Designing a minibinder against Cas4

How can a small protein grip a surface that mixes oily side chains, charges and exposed backbone? Burying the first is generally favorable, but polar groups that give up water need new partners. The target posing this problem is the bacterial CRISPR-associated exonuclease Cas4. All structures and binding effects here are computed rather than measured.

Target sequence: MDMKVTGTLMQSYTICKRQVWLMAHQIIPDQEHPFIEMGRIIDDNSYDRDKKKLHFENVVIDLVRSDKDNFLVGEVKKSSKAEKSAKMQLLFYLYRLKQSGIIAKGQLFFPEERKRINVELTETNEKEILNAINEITDIIDREKAPDFVKIPYCKNCGYREFCMS

Starting binder, 76 residues: ESSMVKKLKKILRNLPGKVDPEATEEKKGDFTYVTASVPAIKKNKKGNQVKAKKILRAKFDKNNKILKKTIKLKEQ

A model of the two together, with the target as the first chain:
Amino acid sequence: MDMKVTGTLMQSYTICKRQVWLMAHQIIPDQEHPFIEMGRIIDDNSYDRDKKKLHFENVVIDLVRSDKDNFLVGEVKKSSKAEKSAKMQLLFYLYRLKQSGIIAKGQLFFPEERKRINVELTETNEKEILNAINEITDIIDREKAPDFVKIPYCKNCGYREFCMS
Amino acid sequence: ESSMVKKLKKILRNLPGKVDPEATEEKKGDFTYVTASVPAIKKNKKGNQVKAKKILRAKFDKNNKILKKTIKLKEQ
């Protein structure tokens, strides 16, 4: 099944619906990019590695296998204030792996804070992901962008000057 | 009015606003660049409101397919 929803859009959905529309329509600010980049797998020294990296859209996420589990690790270079959006993005990737027949667990790593957060797909948060996918799809399919709503995030958003004028 | 201009004007109208966009088209080699704009207000460095434009610019290939779209706010 062809799916328009990406991990980047899932991240934006937790922040600003208007940003979701702009990004989905490939309207790029003529300035810095507003994406949180999730980077590399934090390897467990004691287990075998899988043969493949998984590539989802513009985010490179390493799938690491051990005797016990598949793991998906997301490194978040921003502070843990981005935890909610990063968690939703990682849950979305776990959901996509499940749809592909791969059951995995996840972890968010915030290197500057040396903080790790375990993330697992549950029945409850899978429903939350499905609801978000439906809402994102509805936003994308709208002819008009959602109305601008000023929020604290706007000061760091690449669309800031466009939206506030 | 070309189909490329019509496409950009439609996109810009779908970002909330009531003013019909102005647009220009420029061909360079096999590419066509369309710039559409609407009036806007921006605060300058002194905090005063000044006239500006919200600008949507796109690059099209020779088959009129969009290759890139960007937006910005430009002070007049």

Each design mutates the parent sequence, meaning the best binder so far.

1. What does Ile71Tyr do? In binder strand 4, Ile71 rests against target Ile27, Tyr159 and Phe162 and forms backbone hydrogen bonds with target Ile28 and Asp30. Result: The design is predicted to bind more weakly and is dropped. No reliable bound arrangement emerges, perhaps because tyrosine is too bulky here.

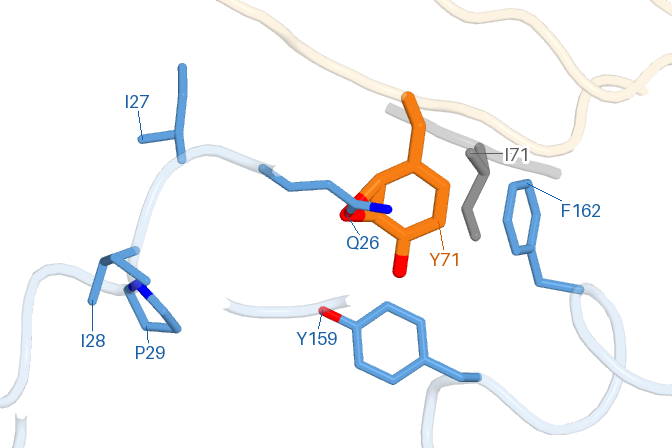
Ile71Tyr, with the old side chain gray, the new one orange and target residues, including Ile27, Tyr159 and Phe162, blue. Dashes in these pictures mark polar contacts in a single prediction; the description keeps to bonds found in a majority of the models.

2. What happens when Asn14Lys accompanies Ile71Arg? Binder Asn14, in helix 1, touches target Glu143 and Lys144 and hydrogen-bonds to the target backbone at Glu143 and Ala145, while binder Ile71 meets the hydrophobic cluster just described. Result: The pair is predicted to impair binding, so the parent sequence stays. The binder's placement becomes uncertain. Arginine's charge may suit the cluster poorly, but either mutation could be responsible.

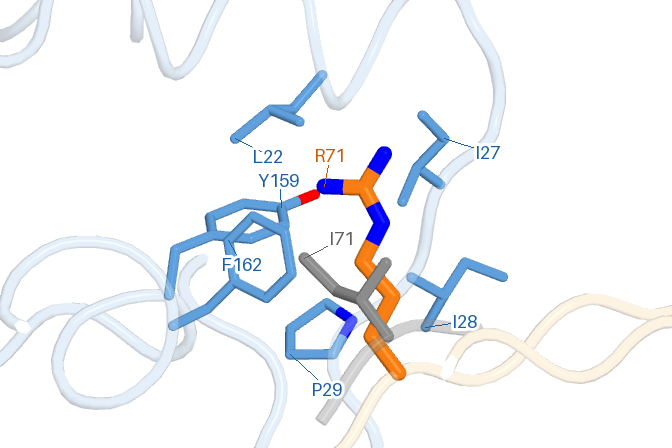
Ile71Arg, laid onto the earlier design's pose, near target Ile27, Tyr159 and Phe162.

3. How does Ile41Leu fare? Ile41, in binder strand 2, only grazes target Ser165. Result: The mutation is predicted to be neutral and is not kept. Leucine makes the same glancing contact, suggesting a peripheral position.

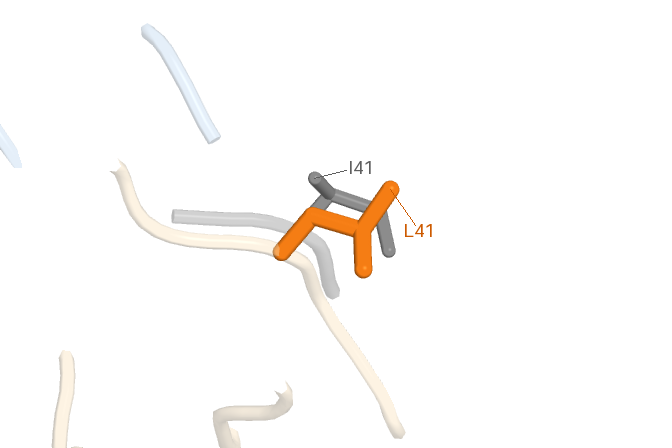
Ile41Leu, with no target residue close enough to be drawn.

4. What follows from Lys69Val? In binder strand 4, Lys69 hydrogen-bonds to the backbone of target His25, touches target Gln26 and Ile27, and pairs backbones with target Ile28. Result: The modelled interaction stays about as strong, and lysine remains. Valine loses the His25 bond but adds a backbone bond to Gln26, while contacts shift elsewhere. Gains and losses may cancel.

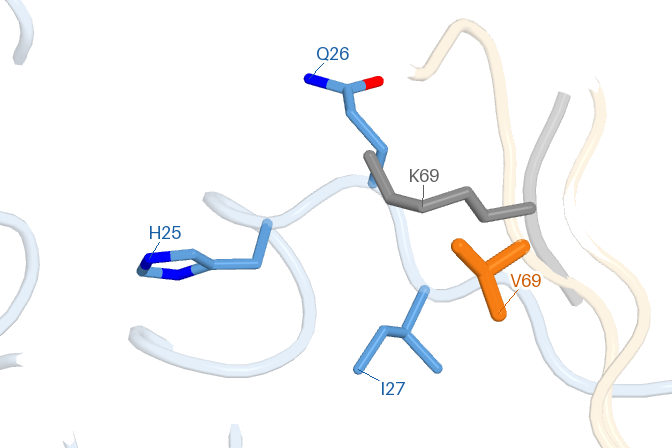
Lys69Val beside target His25, Gln26 and Ile27.

5. What about Ile11Leu with Leu73Val? Ile11 in binder helix 1 scarcely reaches target Ile27, and Leu73 in binder strand 4 lies against target Glu161 and Ser165. Result: This design is predicted to bind more tightly and becomes the parent sequence. Leu11 settles against target Trp21 and Ile27, Val73 adds contact with target Phe162, and binder Lys42 gains a salt bridge to target Glu161. Better hydrophobic fit is plausible, though neither mutation can be credited alone.

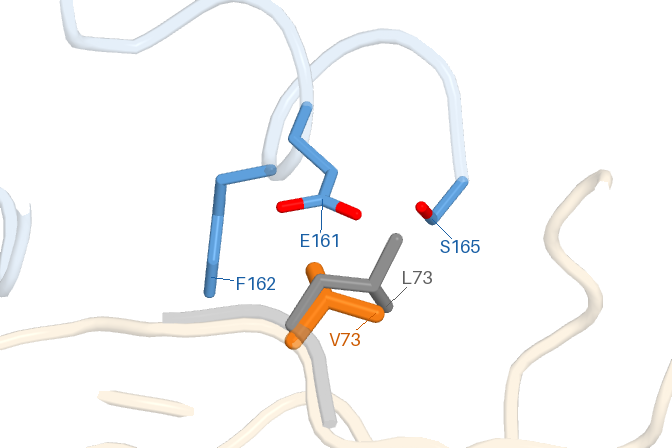
Leu73Val with target Glu161, Phe162 and Ser165.

6. How does the interface respond to Val73His? Binder Val73 touches target Glu161, Phe162 and Ser165. Result: The design is expected to be a much weaker binder and is discarded. It has no dependable docked structure; the larger, polar ring may not fit where valine does.

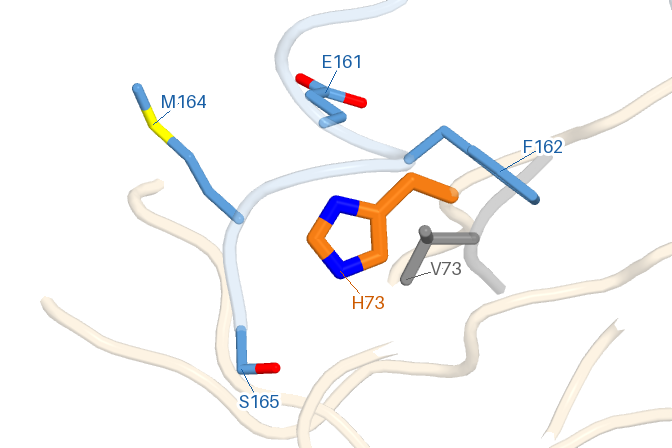
Val73His near target Glu161, Phe162, Met164 and Ser165.

7. What is the effect of Lys72Gly? Lys72, in binder strand 4, leans on target Asp30. Result: The mutation is predicted to improve binding and is carried forward. Glycine only brushes target Asp30 and Phe162. Elsewhere, binder Leu12 reaches target Phe162 and the backbone of binder Leu15 hydrogen-bonds to target Arg18, while binder Lys10 loses its packing against target Glu143. The local contacts do not explain the gain, although glycine might let the binder settle differently.

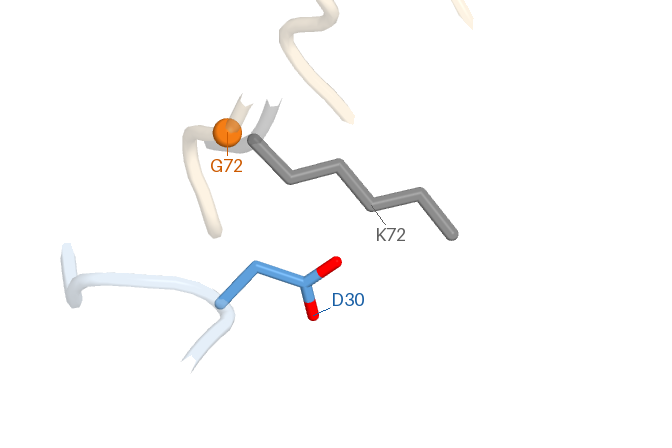
Lys72Gly next to target Asp30.

8. What does Leu15Ser change? In binder helix 1, Leu15 nestles among target Trp21, Leu22 and Phe162, its backbone bonded to target Arg18. Result: The modelled interaction gets far weaker, so leucine stays. Serine makes no lasting target contact, probably because it is too short and polar for this oily patch.

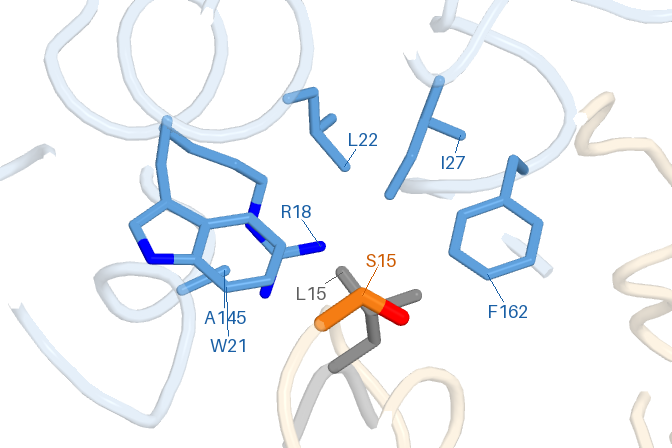
Leu15Ser among target Arg18, Trp21, Leu22 and Phe162.

9. How does Lys69Met compare with the parent sequence? Binder Lys69 touches target Ile27 and bonds to the target backbone at His25 and Ile28. Result: Methionine is predicted to be deleterious and is not adopted. It keeps the Ile27 and Ile28 contacts but loses the His25 bond. Binder Leu11 also leaves target Ile27, and binder Leu15 loses its bond to target Arg18. Valine shed the His25 bond without predicted cost in an earlier background, so the difference may be that methionine gains nothing in return.

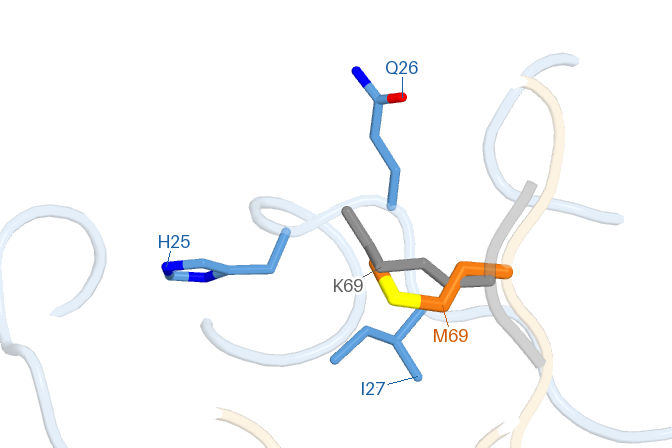
Lys69Met alongside target His25, Gln26 and Ile27.

10. Does Leu15Phe alter binding? Binder Leu15 contacts target Trp21, Leu22 and Phe162 and hydrogen-bonds to target Arg18. Result: The design is predicted to bind about as tightly, and leucine is retained. Phenylalanine keeps the hydrophobic partners and trades the hydrogen bond for packing against target Arg18 and Ala145, while binder Arg57 forms a salt bridge with target Asp30. The patch apparently accepts either large nonpolar side chain.

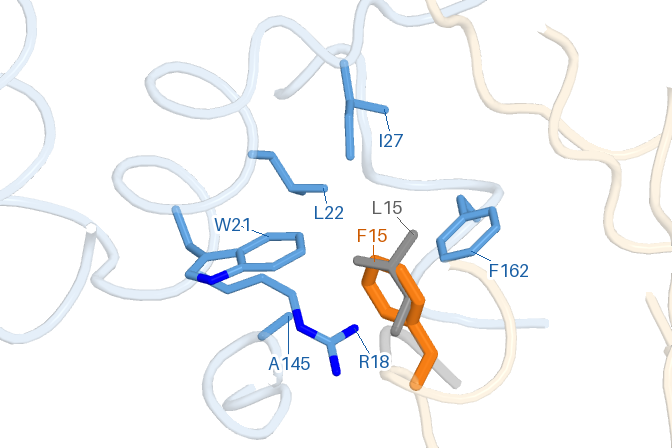
Leu15Phe with target Arg18, Trp21, Leu22, Ala145 and Phe162.

11. What comes of combining Lys69Ile and Val73Tyr? Binder Lys69 meets target His25, Ile27 and Ile28, and binder Val73 meets target Glu161, Phe162 and Ser165. Result: Together they are predicted to impair binding severely, and both are dropped. The binder cannot be placed reliably. As with histidine, a ring at position 73 may crowd the interface, but the two mutations' effects cannot be separated.

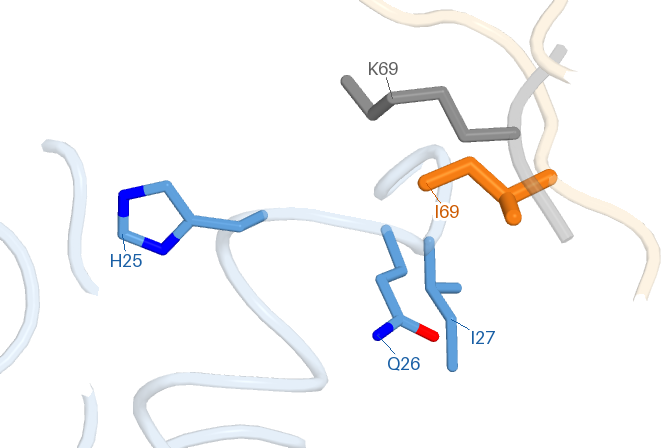
Lys69Ile near target His25, Gln26 and Ile27.

12. What happens with Lys54Leu? From binder strand 3, Lys54 lies against target Phe162 and Ser165 and hydrogen-bonds to the backbone of both. Result: A weaker binder is expected, so lysine stays. Leucine keeps only the packing against Phe162. Binder Pro16 gains contact with target Arg18, but binder Leu12 and Leu15 lose their respective links to target Phe162 and Arg18. Losing lysine's hydrogen-bonding amino group is the likely cause.

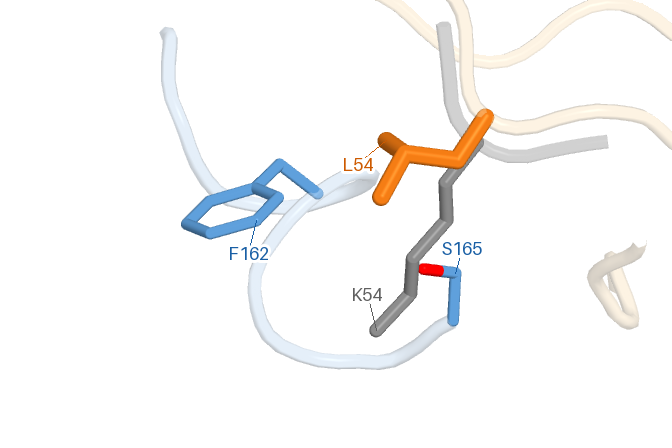
Lys54Leu beside target Phe162 and Ser165.

13. How does Ile71Tyr behave in the current parent sequence? Binder Ile71 still sits against target Ile27, Tyr159 and Phe162, pairing backbones with target Ile28 and Asp30. Result: The design is predicted to bind far more weakly and is set aside. Again no trustworthy complex forms, suggesting that this cluster prefers a compact hydrophobic partner.

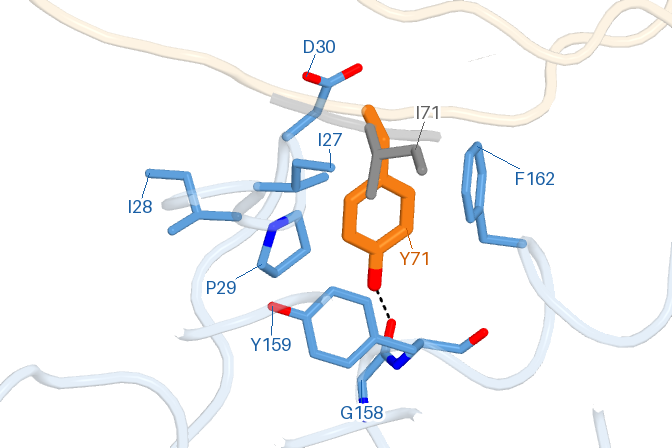
Ile71Tyr among target Ile27, Ile28, Asp30, Tyr159 and Phe162.

14. What difference does Pro16Leu make? Pro16, in binder helix 1, hardly contacts target Arg18. Result: The mutation is predicted to be beneficial and joins the parent sequence. Leu16 reaches target Phe162, probably burying more of its ring. Removing proline's backbone constraint may also help.

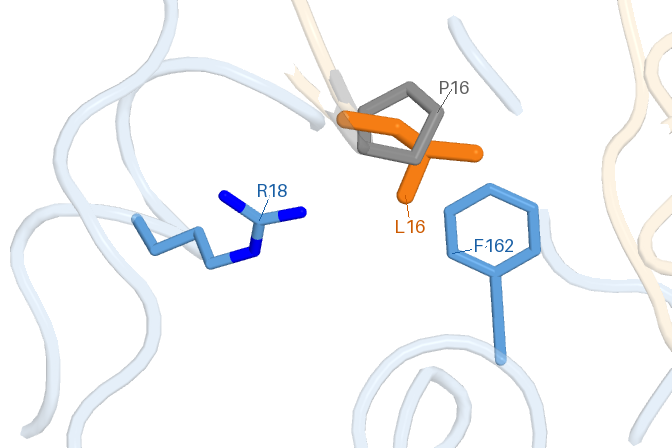
Pro16Leu with target Arg18 and Phe162.

15. Where does Asn14Glu lead? Binder Asn14 touches target Glu143 and Lys144 and bonds to the target backbone at Glu143 and Ala145. Result: The modelled interaction gets weaker, and asparagine remains. Glutamate touches target Trp21 and Glu143 and keeps the Ala145 bond, but loses the Glu143 bond and the Lys144 contact. Its carboxylate cannot donate a hydrogen bond and may repel Glu143, which could explain the loss.

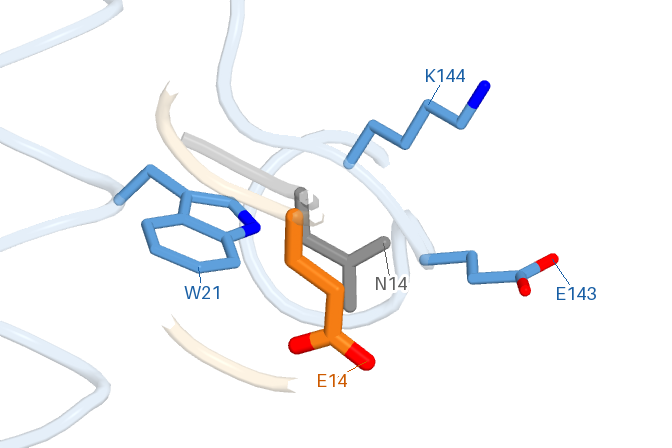
Asn14Glu near target Trp21, Glu143 and Lys144.

The best overall is design 14, carrying Ile11Leu, Pro16Leu, Lys72Gly and Leu73Val. It is predicted to bind far more tightly than the start, and its interface is modelled with confidence.

Final sequence: ESSMVKKLKKLLRNLLGKVDPEATEEKKGDFTYVTASVPAIKKNKKGNQVKAKKILRAKFDKNNKILKKTIGVKEQ

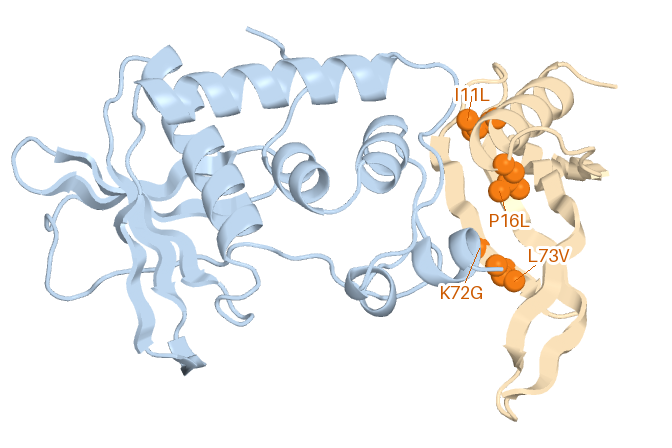
The whole final complex, with the target pale blue, the binder pale orange and side chains that differ from the start as orange spheres.

What does this target want from a binder? The predictions favor a hydrophobic face on helix 1, where binder leucines 11, 12, 15 and 16 together cover target Trp21, Leu22, Ile27 and Phe162. Position 15 accepts leucine or phenylalanine. Along binder strand 4, they favor backbone pairing with target Ile28 and Asp30, isoleucine at 71, glycine over lysine at 72, and a compact aliphatic residue at 73, where valine's predicted benefit appears only alongside Leu11.

Around this core, the predictions favor side chains that donate hydrogen bonds to the target backbone: binder Asn14, Lys54 and, less strictly, Lys69. They argue against serine at 15, glutamate at 14, leucine at 54, methionine at 69, and bulky polar rings at 71 or 73.